# Designing a minibinder for a RimJ/RimL family N-acetyltransferase

The target is a RimJ/RimL family protein N-acetyltransferase from a Gammaproteobacteria bacterium.

Target sequence: MSEDDQTGIPATVADPDLRRVYLRPVHKRDRSEFLTQMEESRSLHEPWINPPLTPYGFQNYLARTHRDDHEGLLVCERASHAITGVINLNNIVRGTFLSASLGYYGTRKYGGLGYMQEGLELVKDYAFRSLGLHRLEANIQPDNHRSLALVRKCGFEREGFSRAFLYLAGAWRDHERWVAIDPRLTLHR

Starting binder: MRRRRRPPSDDDDDLLIDLFLELVERGGPGAEEIEHRFYHKYRRWRKHGLDYEEFLEDLRRALRR

In silico complex, binder last:
């Protein structure tokens, strides 16, 4: 028996009674809560990723999410509507690519609850079912074991290694490339 | 009139998000599908200004059931 059956949709995504989070677009009203959560989560994010930490940074981030090739989604707890994490679809490319890359970060307050795993499964479903994308890519530093464990749990598979991929924490950092492929898209066969 | 473009505005964004949060709060049968369709329709409106009135009516109808 396999957890990645025919649909590729986990039971927790398919059954509303099991869901603890929902997704929604980031909105200008979120500025105060967003910045508070990111500031309180610096120890979780550094040195791996640099979320917006200032009002100007948030304004720039919000503007990016309005671009045709980006999506900014909040992972929100159903019980409280609190922001628990952020998942971005970056560089959405259509045509014969039908792909996007992911950026994501949780929050310290809501860590360890499995919310980012639930959120990432919901994002996969949205990207494949609604956006019609074929592939999602995550680039993760080899030492970021928490992030590696997360994408592995969400059915991503490692396909490559990107040397000096991104400038972070004072150096150009190597990344592993992990991908999820829409299990419902059928090749010509 | 239902085919008119309606460019994104802060007031329209606020209204759509308020209605969406109300739907999430209610839950119930079909909530997952409504949440999923919200993302798609919201993107169409934000990107192209399309279908705002139809989208708004769909949300209001869902809240009235």
């Amino acid at each position: 028996m396999s957890e990645d059956d025919q649909t590729g949709i986990p039971a927790t995504v398919a059954d509303p009674d099991l869901r603890r989070v929902y997704l929604r677009p980031v909105h200008k009203r979120d500025r105060s809560e967003f910045l508070t959560q990111m500031e309180e989560s610096r120890s979780l994010h550094e040195p791996w990723i640099n979320p917006p930490l200032t009002p100007y940074g948030f304004q720039n981030y919000l503007a990016r999410t309005h671009r045709d090739d980006h999506e900014g989604l909040l992972v929100c707890e159903r019980a409280s509507h609190a922001i628990t994490g952020v998942i971005n679809l970056n560089n959405i490319v259509r045509g014969t690519f039908l792909s996007a890359s992911l950026g994501y970060y949780g929050t310290r307050k809501y860590g360890g609850l499995g919310y980012m795993q639930e959120g990432l499964e919901l994002v996969k479903d949205y990207a494949f079912r609604s956006l019609g994308l074929h592939r999602l890519e995550a680039n993760i530093q080899p030492d970021n074991h928490r992030s590696l464990a997360l994408v592995r749990k969400c059915g991503f598979e490692r396909e490559g290694f990107s040397r000096a991929f991104l400038y972070l924490a004072g150096a150009w950092r190597d990344h592993e490339r992990w991908v999820a492929i829409d299990p419902r898209l059928t090749l010509h066969r | 009139m239902r085919r008119r473009r309606r460019p994104p505005s802060d007031d329209d964004d606020d209204l759509l998000i308020d209605l969406f949060l109300e739907l999430v709060e209610r839950g119930g049968p079909g909530a997952e599908e409504i949440e999923h369709r919200f993302y798609h329709k919201y993107r169409r409106w934000r990107k192209h200004g399309l279908d705002y009135e139809e989208f708004l009516e769909d949300l209001r109808r869902a809240l009235r059931r």

All structures and outcomes below are computed predictions, and none has been checked by experiment.

## The arginine patches and the Y126 surface

The first variant combines D14I and E35Q, and predicted affinity decreases sharply. In the starting binder, D14 on helix 1 hydrogen-bonds to the target's H27 and forms a salt bridge and a backbone hydrogen bond with its R29. On helix 2, E35 pairs with the target's R19 and R78. The variant cannot be placed reliably on the target, so its contacts are unknown, but removing both negative charges is a plausible cause. The starting design remains the incumbent, the best so far.

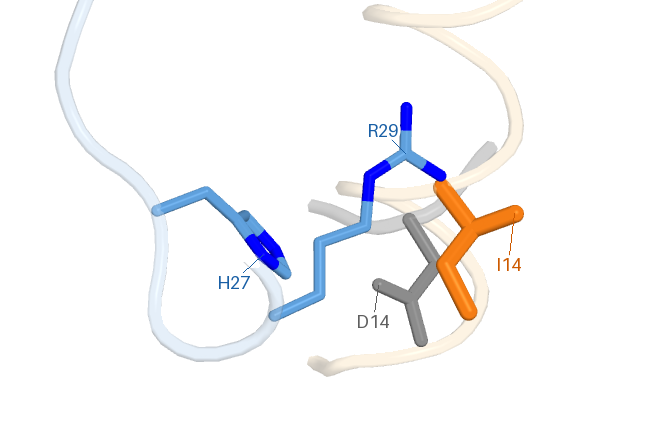
D14I beside target H27 and R29, with the old side chain in gray, the new one in orange and target residues in blue. Only one of the repeated predictions is pictured each time, with dashes for its possible hydrogen bonds; the text counts only contacts that most of the models share.

Y39L, on helix 2, makes predicted binding much stronger. The tyrosine rests against the target's L23 and Y126 and hydrogen-bonds to the backbone of L23. Leucine gives up that bond but packs against target L23, R24, P25 and Y126, and gains a backbone hydrogen bond to Y126. Binder K47 also settles against target R67. A compact aliphatic group seems to fit this largely nonpolar site better than a long aromatic one. The variant becomes the incumbent.

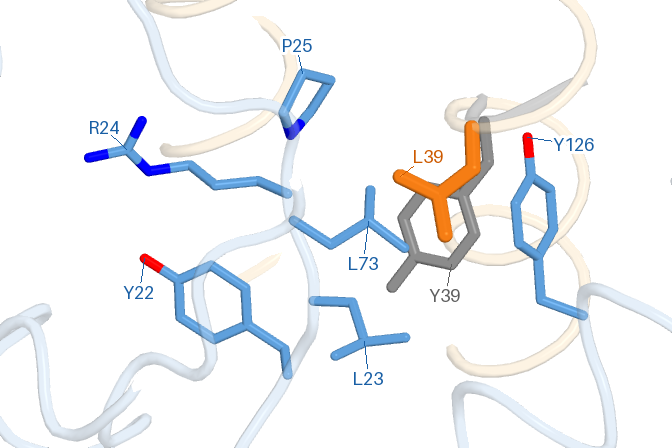
Y39L among target Y22, L23, R24, P25, L73 and Y126.

With D14H and R46H together, predicted affinity is about the same. Binder H14 loses the salt bridge but still hydrogen-bonds to target R29 and lies against H27. On helix 2, H46 keeps the arginine's packing against target H66 without its hydrogen bond. The backbone bond from binder L39 also disappears. A neutral polar residue may therefore suffice at position 14, although the paired changes could mask each other. Neither is kept.

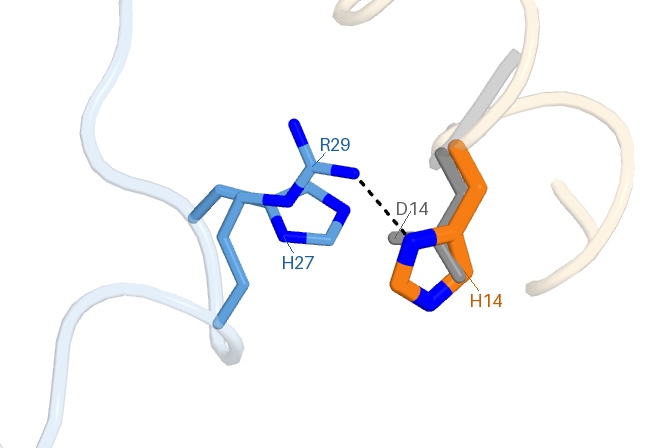
D14H with target H27 and R29.

E32D leaves predicted binding essentially unchanged. Binder E32, on helix 2, touches target R19 and lies near the like charge of D125, whereas the shorter aspartate touches target P16 instead. Neither arrangement appears to offer an advantage, and E32 stays.

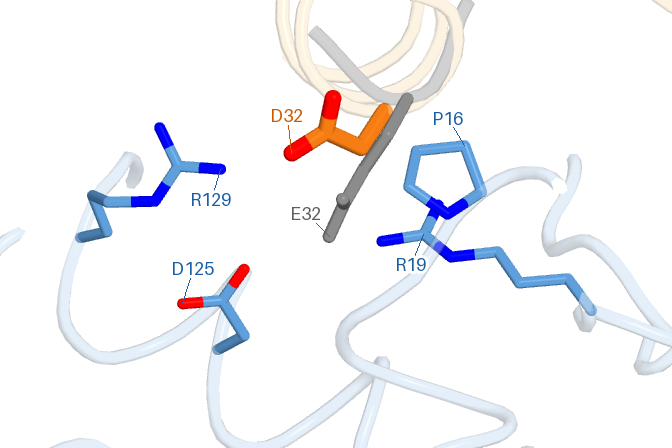
E32D near target P16, R19, D125 and R129.

The D14L variant is expected to be a weaker binder. Leucine packs against the target's H27 and R29 but replaces none of the aspartate's polar bonds, and the backbone bond from binder L39 is again absent. Since histidine is tolerated, the likely requirement at position 14 is hydrogen bonding more than charge itself. The incumbent keeps D14.

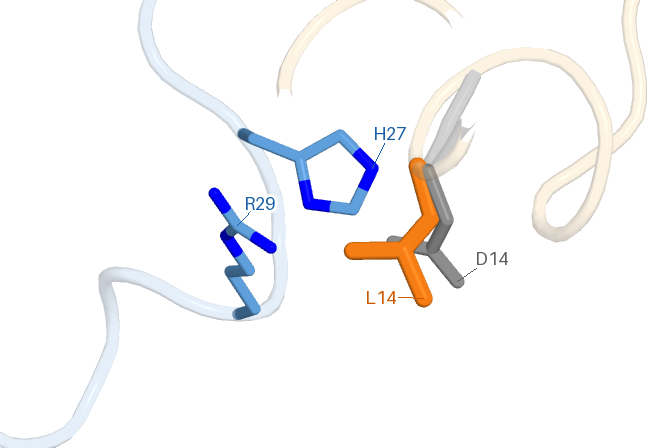
D14L against target H27 and R29.

## Along helix 2

K47R has no appreciable effect on predicted affinity. Both lysine and arginine hydrogen-bond to the backbone of target T65, R67 and H70. Arginine adds a salt bridge to target E71 and trades packing on D68 for H66, while binder R43 gains a bond to the target's H70 backbone. The extra contacts bring no evident benefit, perhaps because either cation satisfies this loop. K47 is retained.

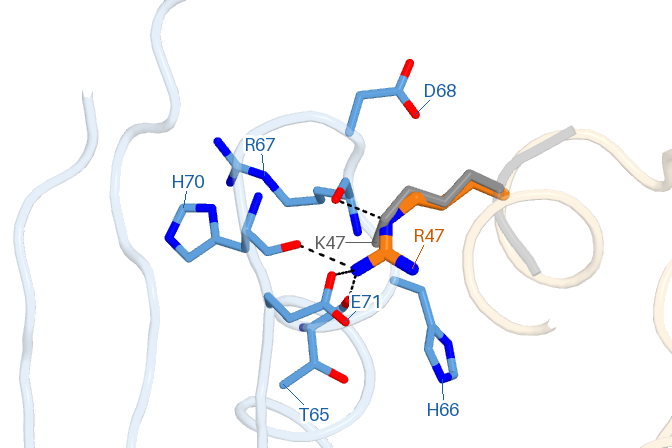
K47R with target T65, H66, R67, D68, H70 and E71.

Combining E35M with F38Q is predicted to destabilize the complex severely. Methionine loses the salt bridges to target R19 and R78 and only grazes L23. Glutamine finds no lasting partner where phenylalanine covered target P25. Hydrogen bonds also vanish from binder D14, E25 and H36, suggesting a wider disturbance. An ionic contact and a nonpolar one are removed together, so the damage cannot be assigned to either, and the incumbent stands.

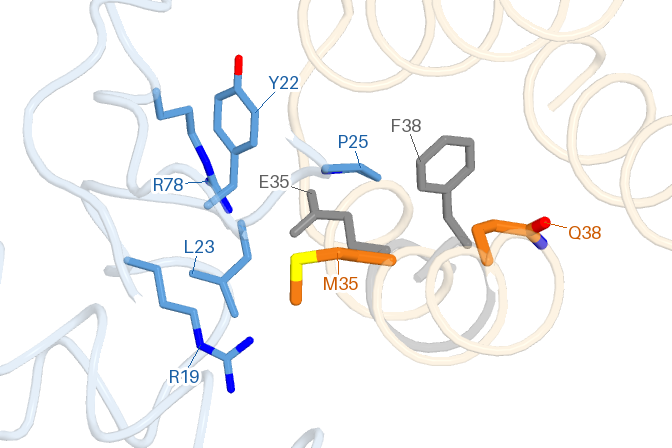
E35M and F38Q with target R19, Y22, L23, P25 and R78.

When G30A and H40Y are introduced, predicted affinity increases. Binder H40 touches target S130, while the larger tyrosine also reaches L131. Nearby, binder L39 gains contact with target L73, although its backbone bond to Y126 is lost, as are the contacts of binder E32 and E35 with target R19. Position 30 has no stable contact with the target before or after, but alanine favors helices more than glycine does. Broader packing, a steadier helix or both could explain the gain. Both changes pass into the new incumbent.

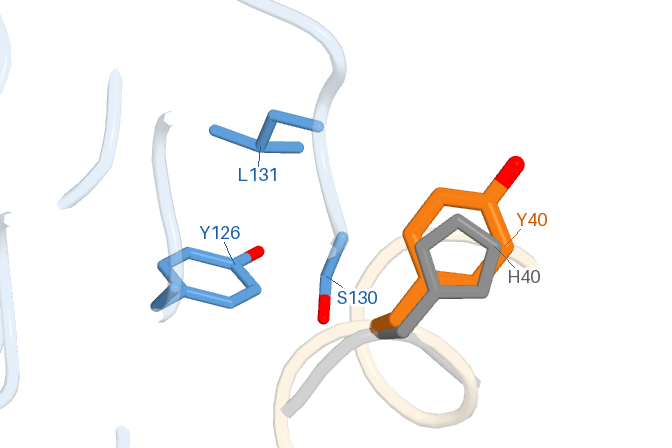
H40Y beside target Y126, S130 and L131.

E32R with A62I gives much the same predicted binding. Binder position 32 now rests on target P16, and arginine does so just as glutamate does. Position 62, on helix 3, stays off the interface with either side chain. Tolerance of a charge reversal suggests that position 32 contributes little electrostatically. Neither change is adopted.

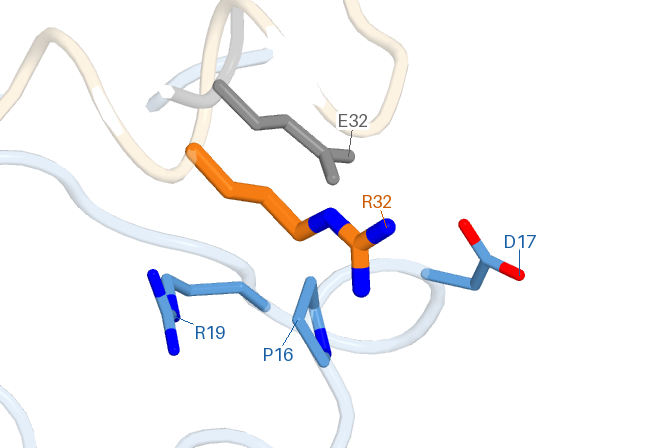
E32R near target P16, D17 and R19.

## Helix 1 and the contacts around R78

The pair I17M and E53D leaves predicted affinity level with the incumbent's. On helix 1, I17 packs against target H27 and R29, and the longer methionine extends to R24 as well. Binder D13 exchanges its packing on target H27 for a backbone hydrogen bond. Position 53, on helix 3, does not engage the target in either form. The incumbent is unchanged.

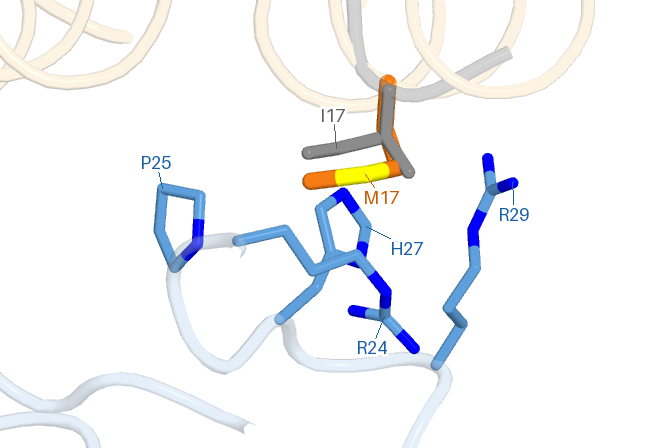
I17M with target R24, P25, H27 and R29.

F20Y together with E35Q weakens predicted binding. On helix 1, tyrosine preserves the phenylalanine's packing against target Y22 and R24 and adds a hydrogen bond to the L23 backbone. Binder Q35, however, loses the salt bridge to target R78 and gains nothing in its place. The missing charge is the more obvious explanation, though a cost from the new hydroxyl cannot be excluded. Both changes are dropped.

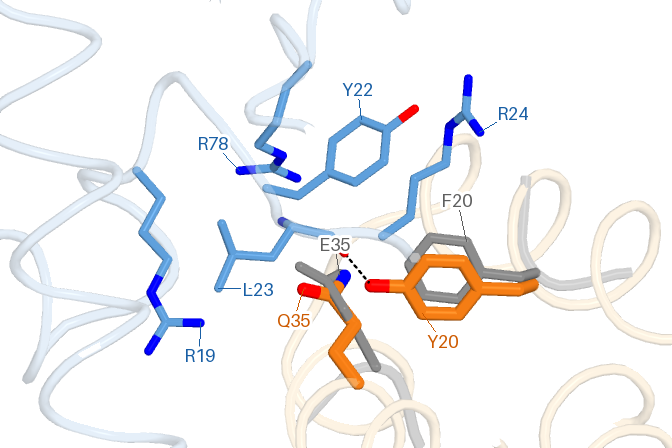
F20Y and E35Q with target R19, Y22, L23, R24 and R78.

A variant carrying I17M and R65A is expected to bind about as well as the incumbent. Methionine again reaches target R24, and binder D13 again forms a backbone bond to target H27. The binder's last residue makes no persistent contact as arginine or alanine, consistent with its having little influence. The variant is set aside.

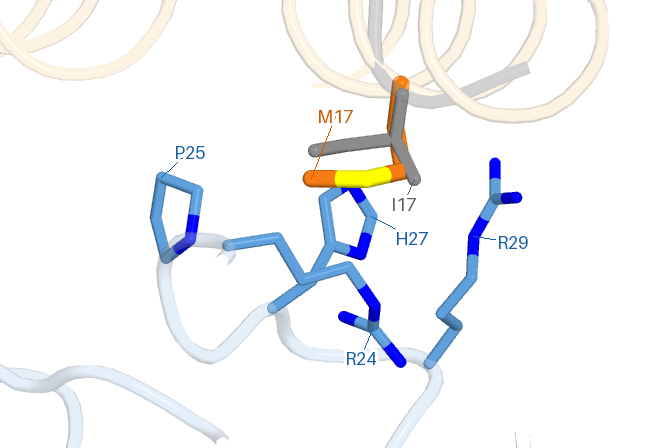
I17M beside target R24, P25, H27 and R29.

I17M alone also leaves predicted affinity about where it was. The same added contacts with target R24 and H27 appear, now without a second change that could offset them. Isoleucine apparently supplies enough nonpolar surface already, and it stays.

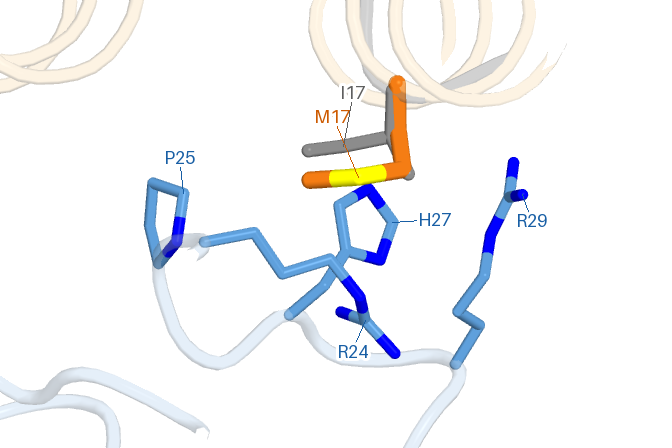
I17M and the surrounding target residues R24, P25, H27 and R29.

D10E is predicted neither to stabilize nor to destabilize the complex. On helix 1, either acid packs against target K28 and forms a salt bridge with it. The flexible lysine can probably accommodate both lengths. The incumbent keeps D10.

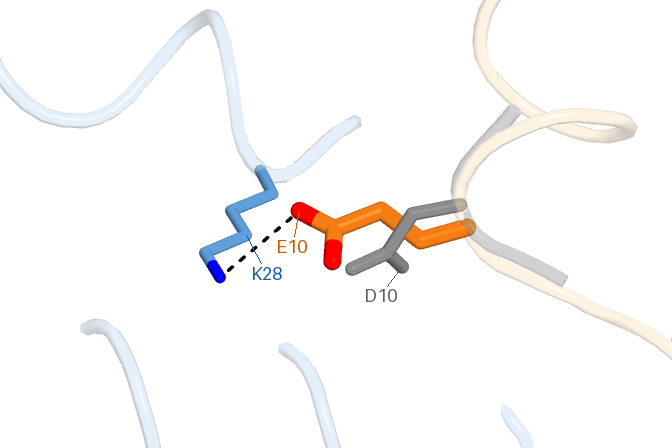
D10E with target K28.

With I17M and H36P, predicted binding again holds steady. Methionine reaches target R24 as before, while binder D13 loses its packing on target H27. Binder H36, which hydrogen-bonded to target R129 and S130 in the starting design, only brushes D125 and R129 in the incumbent, and proline just skims S130. There is thus little contact to lose, though this does not explain why helix 2 tolerates a proline. Neither change is carried forward.

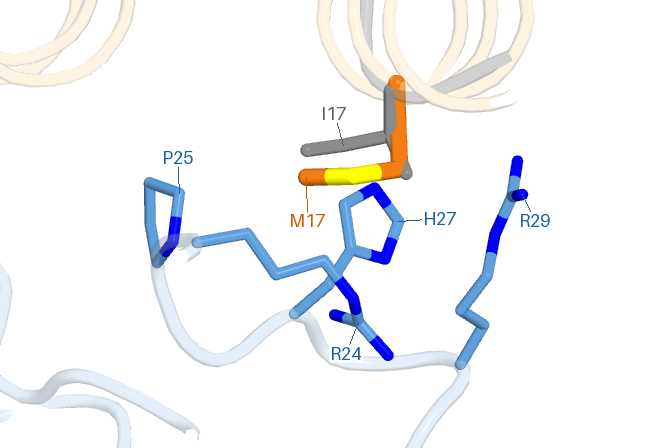
I17M next to target R24, P25, H27 and R29.

E35V decreases predicted affinity. Valine cannot replace the glutamate's salt bridge to target R78 and makes no sustained contact of its own. This change isolates binder position 35 and agrees with the glutamine and methionine variants, suggesting that the negative charge matters. E35 is retained.

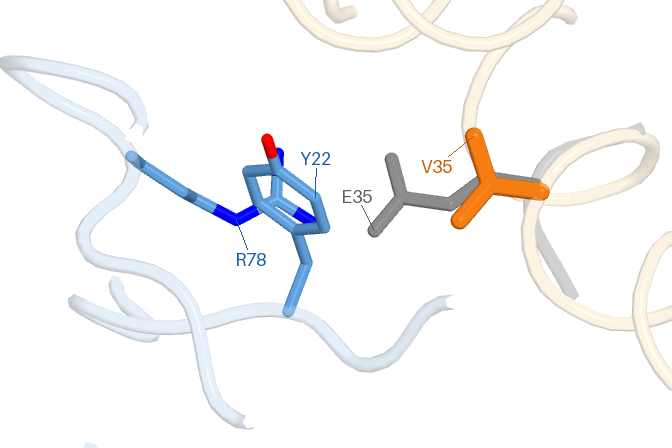
E35V near target Y22 and R78.

## The interface as a whole

The best design carries G30A, Y39L and H40Y. Its interface is modelled with confidence, and it is expected to be a much stronger binder than the starting design.

Final binder: MRRRRRPPSDDDDDLLIDLFLELVERGGPAAEEIEHRFLYKYRRWRKHGLDYEEFLEDLRRALRR

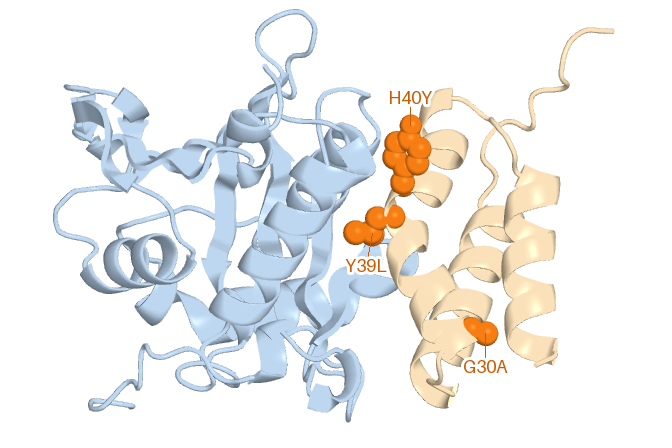
The final complex, with the target in pale blue, the binder in pale orange and side chains that differ from the start as orange spheres.

The predictions favor a nonpolar center flanked by polar anchors. The clearest preference is for leucine over tyrosine at binder position 39, against target L23, P25, L73 and Y126. Tyrosine at 40, covering target S130 and L131, is favored in combination with alanine at 30. Binder F20 and F38 supply further packing, on target Y22 and P25 respectively, though neither is tested alone.

Among the anchors, the predictions favor glutamate at binder position 35, facing target R78, and a hydrogen-bonding residue such as aspartate at 14, facing target H27 and R29. Either acid serves at position 10, either isoleucine or methionine at 17, and either lysine or arginine at 47, while 32 and 36 appear permissive. The changes to avoid are an aliphatic residue at 14 and loss of the charge at 35, especially when the latter is combined with the former or with a polar replacement for F38.